Q: A lone tryptophan sits on a strand in the binding site of this target, a glycosyltransferase family 2 protein from the Bacillus subtilis group. The starting design is an 85-residue minibinder.

Target: MYKPCDKKTIVSFTMVKNEADIIEVFIRYNLKFLDHMFISINRPNDETRTILQNLLNEGLPITLWEDDDPSFEQNKKTTEAYHKISKEFNFDAIIFWTPMSLYMEI

Starting binder: ENPMIIIIPKKSDGDNPKLLKRLKKFLKSTPPGKKVKYIILDEDGKEIAGSKKPVSVSELIKVIDDEMKKDKDKYIKVNKEVVDN

Folding the sequences together gives this model.
Amino acid sequence: MYKPCDKKTIVSFTMVKNEADIIEVFIRYNLKFLDHMFISINRPNDETRTILQNLLNEGLPITLWEDDDPSFEQNKKTTEAYHKISKEFNFDAIIFWTPMSLYMEI
Amino acid sequence: ENPMIIIIPKKSDGDNPKLLKRLKKFLKSTPPGKKVKYIILDEDGKEIAGSKKPVSVSELIKVIDDEMKKDKDKYIKVNKEVVDN
């Protein structure tokens, strides 16, 4: 049995920090529509990293990396992620969710 | 404070309608009434379109459709100029 490469047509990149409340549901729901999710973990102090690692170990089509940079340079980090992902993955579109979509309302 | 989405469609050699269909399916999965700020970039990272205020998913889908139409219109315009010259 094989998986055609064109099943990785739409992917996403999301930066997360303290999202332990919602991150598992967020990933499982969006993977119904996306072929792969790239997650940048930005210095969490809750269970976010542990939850993400468990999902990876379960075999979900996600890629995790650590971002130790505390800066808010959203455009720069988005550009760097685009080039890194484009170098390593074939896709027909990539969707970036900004941290605002994961933040609580103040 | 409103969600923001950035979309970078890759030019592909013949799959634009298929890509658009999948993008629409993903965007329609967003709960009704949800509004987002968006930016659409080309492969070089240049902004093609964007919103200053949060807009509905339906409006975002229309923008994506219009950008595909613009590429077609640009091609038609170039061919007309070559023929007329």

How do the two meet?

A: All the structures and outcomes here are computed predictions, not measurements. The binder's first strand pairs with the target strand leading to that tryptophan, Trp97, while its first helix lies against the target's Ile10 and Phe33. Each mutant is compared with the reference, the best design so far.

Q: What do the binder mutations S12A and L19K do together?

A: The modelled interaction stays about the same. Binder loop position 12 has no steady contact either way. In the helix, Leu19 touches the target's Ile10, Asp92 and Ala93, whereas Lys19 touches Lys8 and Asp92. The pose also shifts, with binder Ile5 replacing Ile6 opposite the target's Phe96.

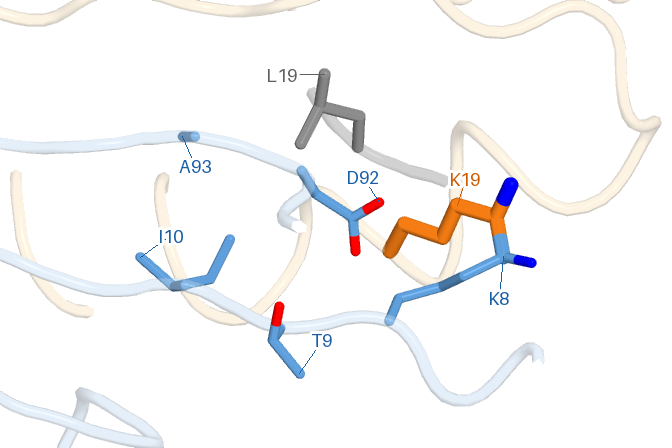
L19K near the target's Lys8, Ile10, Asp92 and Ala93, with the old side chain gray, the new one orange and target residues blue. Throughout, dashed lines are the polar contacts of just the one model drawn; the text goes by what most predictions agree on, which may be fewer bonds.

Q: And I8M with F26H?

A: The modelled interaction gets much weaker, and no reliable pose emerges. On the binder's strand, Ile8 rests against the target's Tyr82, Ile94 and Phe96; on its helix, Phe26 meets the target's Phe33, Leu34, Ile95 and Trp97. Flexible methionine and polar histidine may fit these oily patches poorly, but their effects cannot be separated.

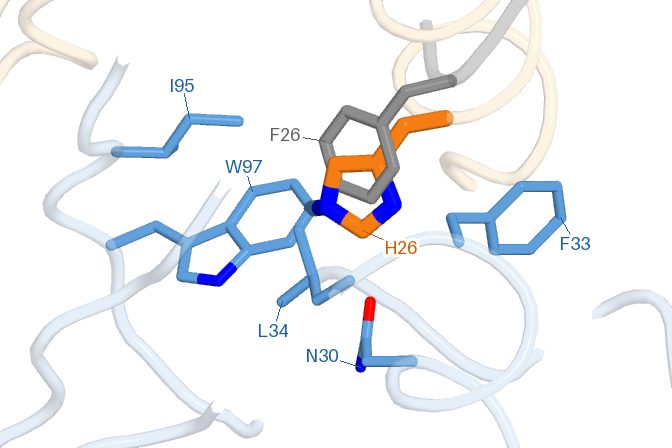
F26H beside the target's Phe33, Leu34, Ile95 and Trp97.

Q: What about I8V with F26A?

A: This mutant has a weaker modelled interaction and an uncertain placement. Both side chains remain nonpolar but shrink, which probably leaves one or both patches underfilled.

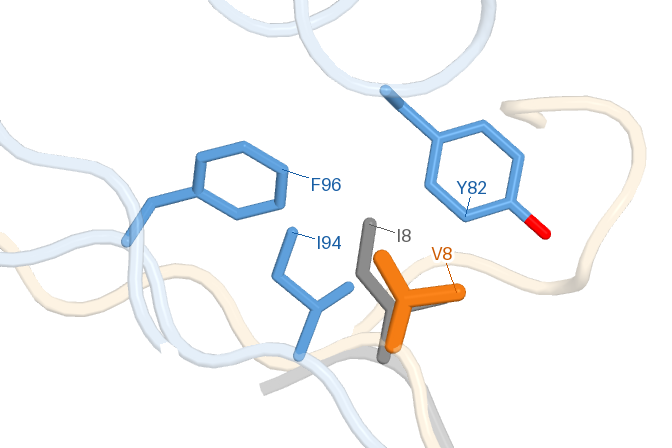
I8V beside the target's Tyr82, Ile94 and Phe96.

Q: How does I6M fare?

A: It weakens the modelled interaction. Like Ile6, binder Met6 pairs its backbone with the target's Phe96 and touches that side chain, and it also reaches Thr78. The contacts do not explain the loss; perhaps branched isoleucine holds the strand's shape better.

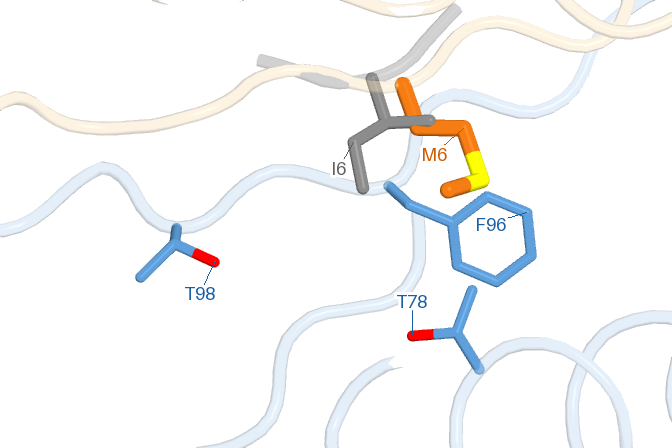
I6M near the target's Thr78, Phe96 and Thr98.

Q: And L23F?

A: The modelled interaction is weaker, with no dependable pose. Leu23 on the binder's helix lies against the target's Ile10, where a rigid ring may be too bulky.

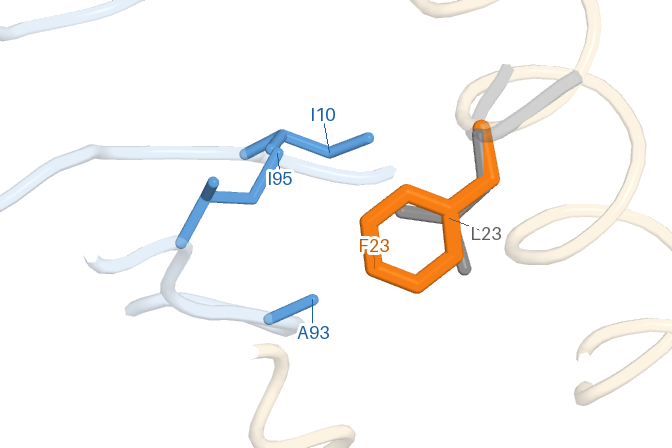
L23F near the target's Ile10, Ala93 and Ile95.

Q: What happens with R22Y?

A: A large weakening of the modelled interaction follows, and the binder's position becomes uncertain. Its helix residue Arg22 touches the target's Ile10, hydrogen-bonds to the Phe33 backbone and forms a salt bridge with Asp35. Tyrosine lacks the positive charge and probably cannot reproduce that network.

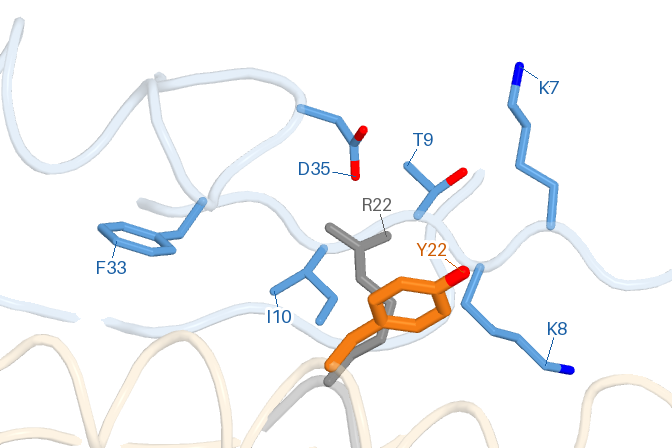
R22Y near the target's Ile10, Phe33 and Asp35.

Q: What about K11R with T30Q?

A: The modelled interaction gets much stronger, and this mutant becomes the reference. Neither original loop residue has a steady contact. Now binder Arg11 forms a salt bridge with the target's Asp92, and binder Gln30 hydrogen-bonds to the target's Asn30. Either or both could be responsible.

The strand also slips by one residue, putting binder Ile5 opposite the target's Phe96 and binder Ile7 opposite Ile94. The S12A/L19K mutant shows a similar slip without benefit, so that alone is unlikely to explain the gain.

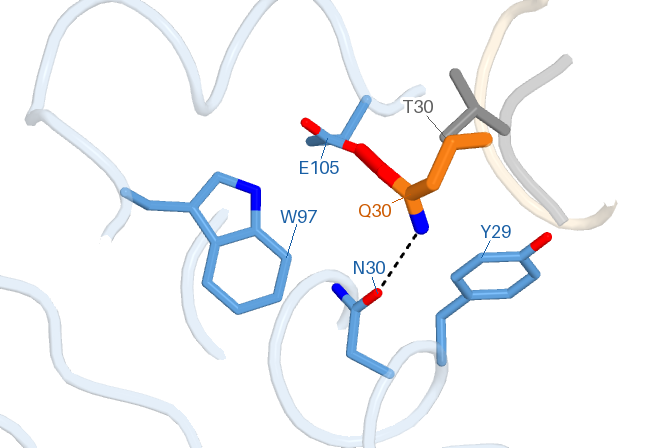
T30Q near the target's Tyr29, Asn30 and Trp97.

Q: On that reference, what do N2E and K18R do?

A: They leave the modelled interaction essentially unchanged. Near the binder's tip, Asn2 grazes the target's Thr98, Met100 and Ser101, while Glu2 only brushes Gln74. In the helix, Arg18 trades Lys18's contact with the target's Lys8 for a hydrogen bond to the Asp6 backbone.

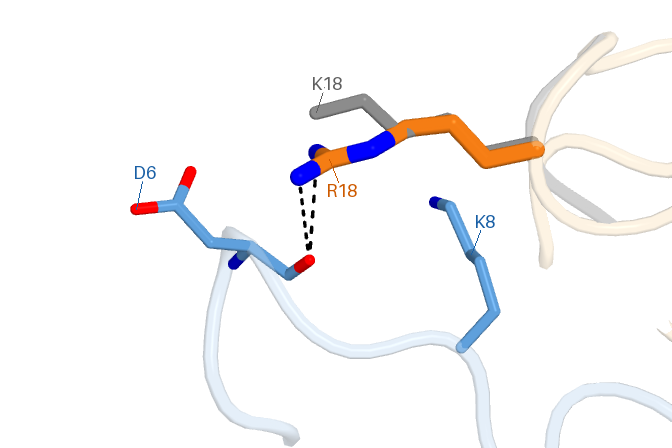
K18R beside the target's Asp6 and Lys8.

Q: And Q30N?

A: The modelled interaction weakens sharply. Binder Asn30 loses glutamine's hydrogen bond to the target's Asn30 and lies against Trp97 instead. Elsewhere, binder Leu41 leaves the target's Tyr82. One carbon shorter, the amide probably falls short of its partner and ends up on a surface better suited to nonpolar groups.

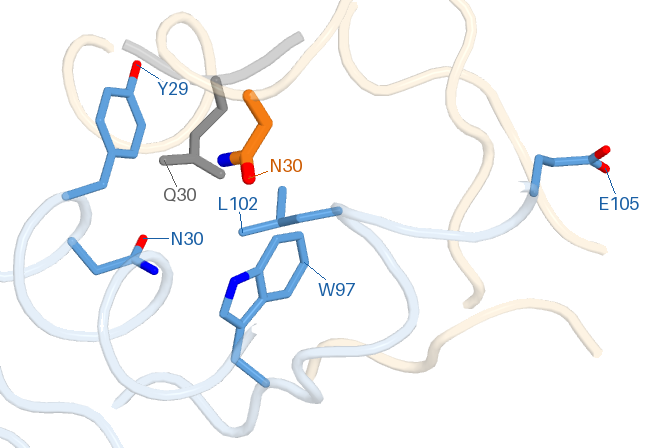
Q30N near the target's Asn30 and Trp97.

Q: How about I7Y with L19F?

A: Little changes in the modelled interaction. Binder Tyr7 keeps Ile7's backbone pairing with the target's Ile94 and its contacts with Ile94 and Phe96, but loses Tyr82. Binder Phe19 keeps the target's Ile10 and Asp92, exchanging Lys8 for Ala93. Both rings seem to be accommodated.

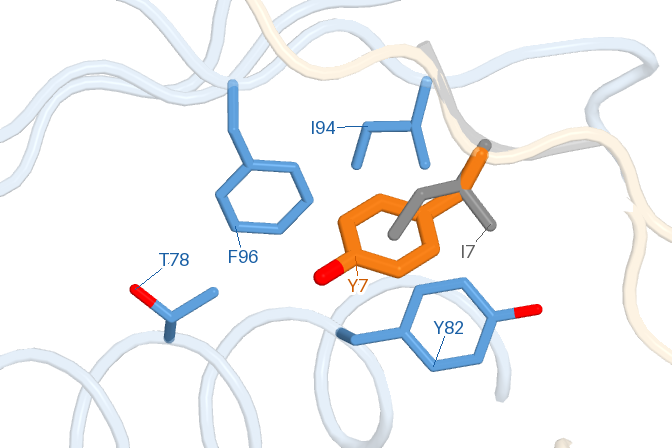
I7Y near the target's Tyr82, Ile94 and Phe96.

Q: What comes of Q30L with K34F?

A: The modelled interaction holds roughly level. Binder Leu30 gives up the hydrogen bond to the target's Asn30 and rests on Trp97. In the same loop, Phe34 leans on the target's Ser101, replacing Lys34's bond to that backbone and its salt bridge with Glu105. Nonpolar contact may offset the lost bonds, since leucine should suit a tryptophan surface better than asparagine does.

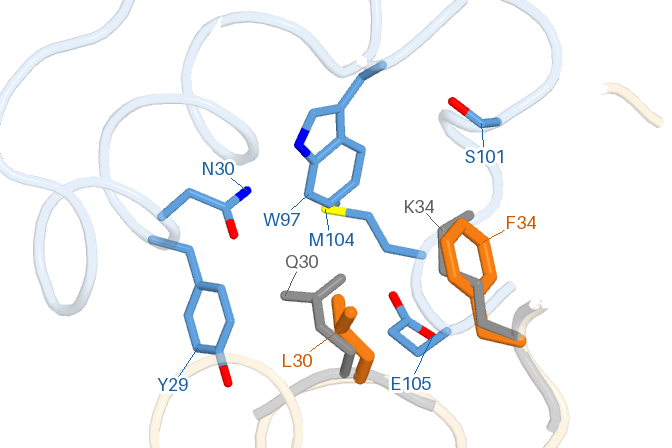
K34F and Q30L near the target's Asn30, Trp97, Ser101 and Glu105.

Q: And L19K with L41K?

A: There is no clear change in the modelled interaction. Binder Lys19 retains the target's Asp92 but lets go of Lys8 and Ile10. On the binder's second strand, Lys41 touches the target's Tyr82 as leucine does, presumably through its hydrocarbon stem.

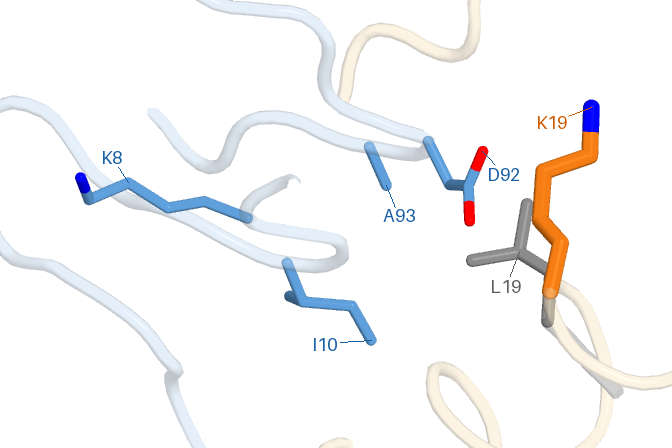
L19K near the target's Lys8, Ile10, Asp92 and Ala93.

Q: What does D15A do?

A: The modelled interaction is much as before. This binder loop position has no steady target contact with either residue. Binder Lys18 gains a salt bridge with the target's Asp6, without evident benefit.

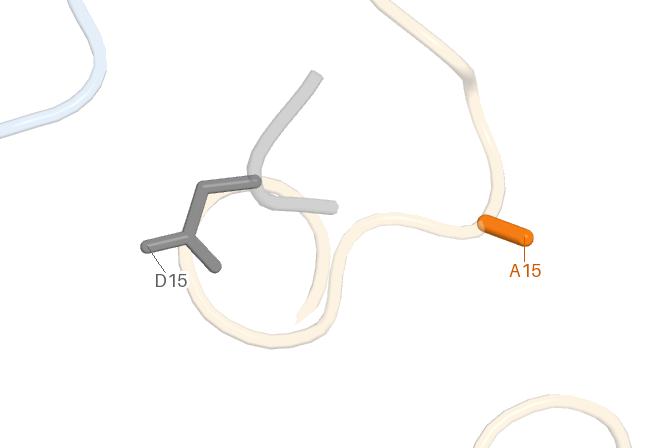
D15A, with the old binder laid onto the new pose and no target residue close enough to draw.

Q: And L41R?

A: Here the modelled interaction gets weaker. Binder Arg41 still touches the target's Tyr82, while binder Lys18 loses the target's Lys8. Both things also happen in the mutant carrying Lys41, which holds level, so the contacts leave this result unexplained.

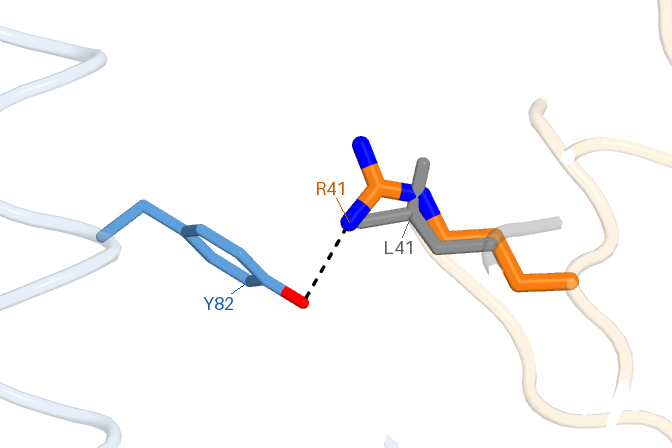
L41R beside the target's Tyr82.

Q: What about P9I?

A: It strengthens the modelled interaction, and this mutant becomes the reference, keeping K11R and T30Q. Binder Pro9 rests on the target's Phe91, whereas Ile9 only grazes Asp92 and Ala93. The strand slides back, so binder Ile6 pairs with the target's Phe96 again and binder Ile7 meets Ile95. Proline lacks a backbone NH and tends to disrupt strands, so the gain plausibly comes from a more regular strand.

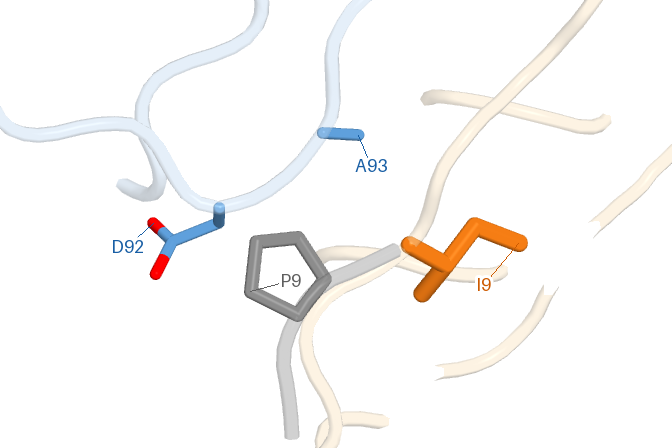
P9I near the target's Asp92 and Ala93, with the old binder laid onto the new pose.

Q: From there, what do P3A and Q30L do?

A: Together they make the modelled interaction weaker. Binder Pro3 grazes the target's Thr98, and Ala3 brushes Met100 as well. Binder Gln30, now only lightly touching the target's Asn30 and Trp97, gives way to a leucine resting on Trp97. Binder Ser29 loses its bond to the target's Tyr29, but that also occurs in the level Q30L/K34F mutant, so the cause is unclear.

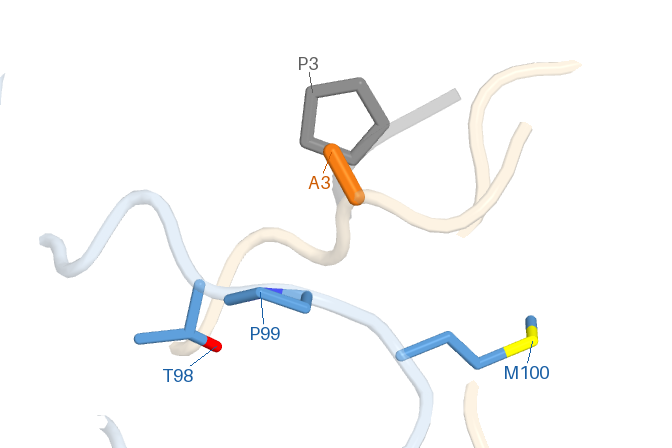
P3A near the target's Thr98, Pro99 and Met100.

Q: How does L19F with K37A fare?

A: The modelled interaction barely moves. Binder Phe19 keeps leucine's contacts with the target's Lys8, Ile10 and Asp92 and adds Ala93. Position 37, on the binder's second strand, has no steady contact before or after.

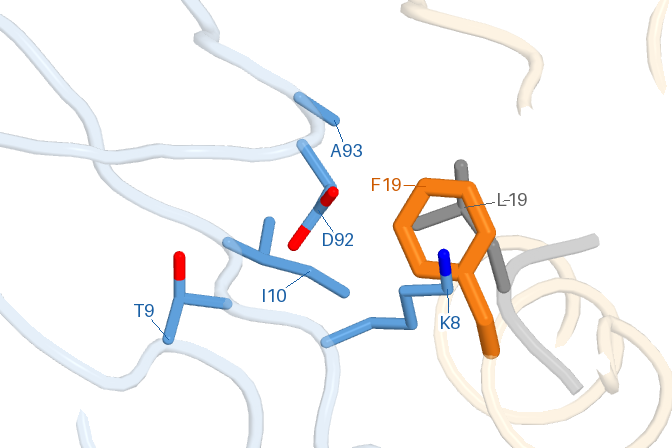
L19F near the target's Lys8, Ile10, Asp92 and Ala93.

Q: And I8A with L19F?

A: The result is a weaker modelled interaction. Binder Ala8 keeps the backbone pairing with the target's Ile94 but loses Ile8's side-chain contacts with Tyr82, Ile94, Phe96, Met104 and Ile106. Binder Phe19 again adds the target's Ala93, which binder Leu23 now loses. Since L19F is tolerated alongside K37A, the emptied space at position 8 is the likelier cause.

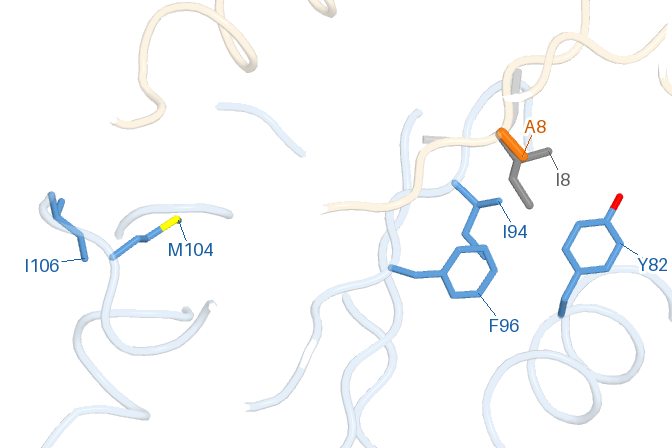
I8A among the target's Tyr82, Ile94, Phe96, Met104 and Ile106.

Q: Which design is best overall?

A: The one carrying P9I, K11R and T30Q. Its modelled interaction is much stronger than the starting design's, and its interface is confidently predicted.

Final binder: ENPMIIIIIKRSDGDNPKLLKRLKKFLKSQPPGKKVKYIILDEDGKEIAGSKKPVSVSELIKVIDDEMKKDKDKYIKVNKEVVDN

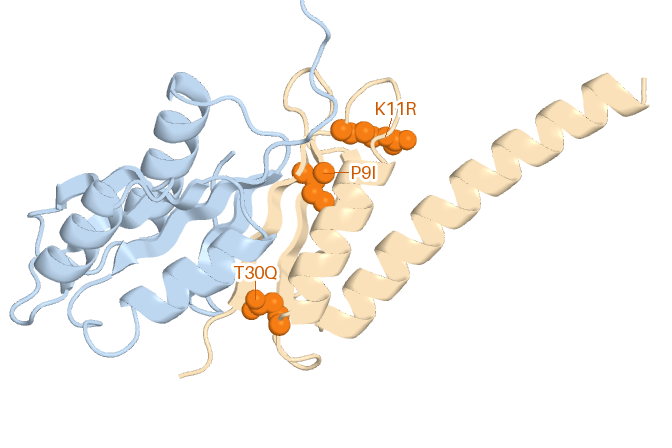
The whole final complex, with the target pale blue, the binder pale orange and side chains that differ from the start as orange spheres.

Q: What does this target want from a binder?

A: The predictions favor a strand whose backbone pairs with the target's Thr98, Phe96, Ile94 and Asp92 through binder positions 4, 6, 8 and 10. They favor isoleucine at 6, at 8, where it fills a broad hydrophobic patch, and in place of proline at 9.

On the binder's helix, they favor Arg22 for the target's Asp35 and nearby backbone, and leucine at 23 against the target's Ile10. Binder Phe26 covers the hydrophobic patch by the target's Trp97, though it is never varied alone. Binder Arg11 and Gln30 are favored as a pair, even though neither holds a steady contact in the final pose. Binder position 19 appears tolerant.

The predictions count against methionine at binder position 6, tyrosine at 22, phenylalanine at 23, asparagine at 30 and arginine at 41, and probably against shrinking 8 or replacing the phenylalanine at 26.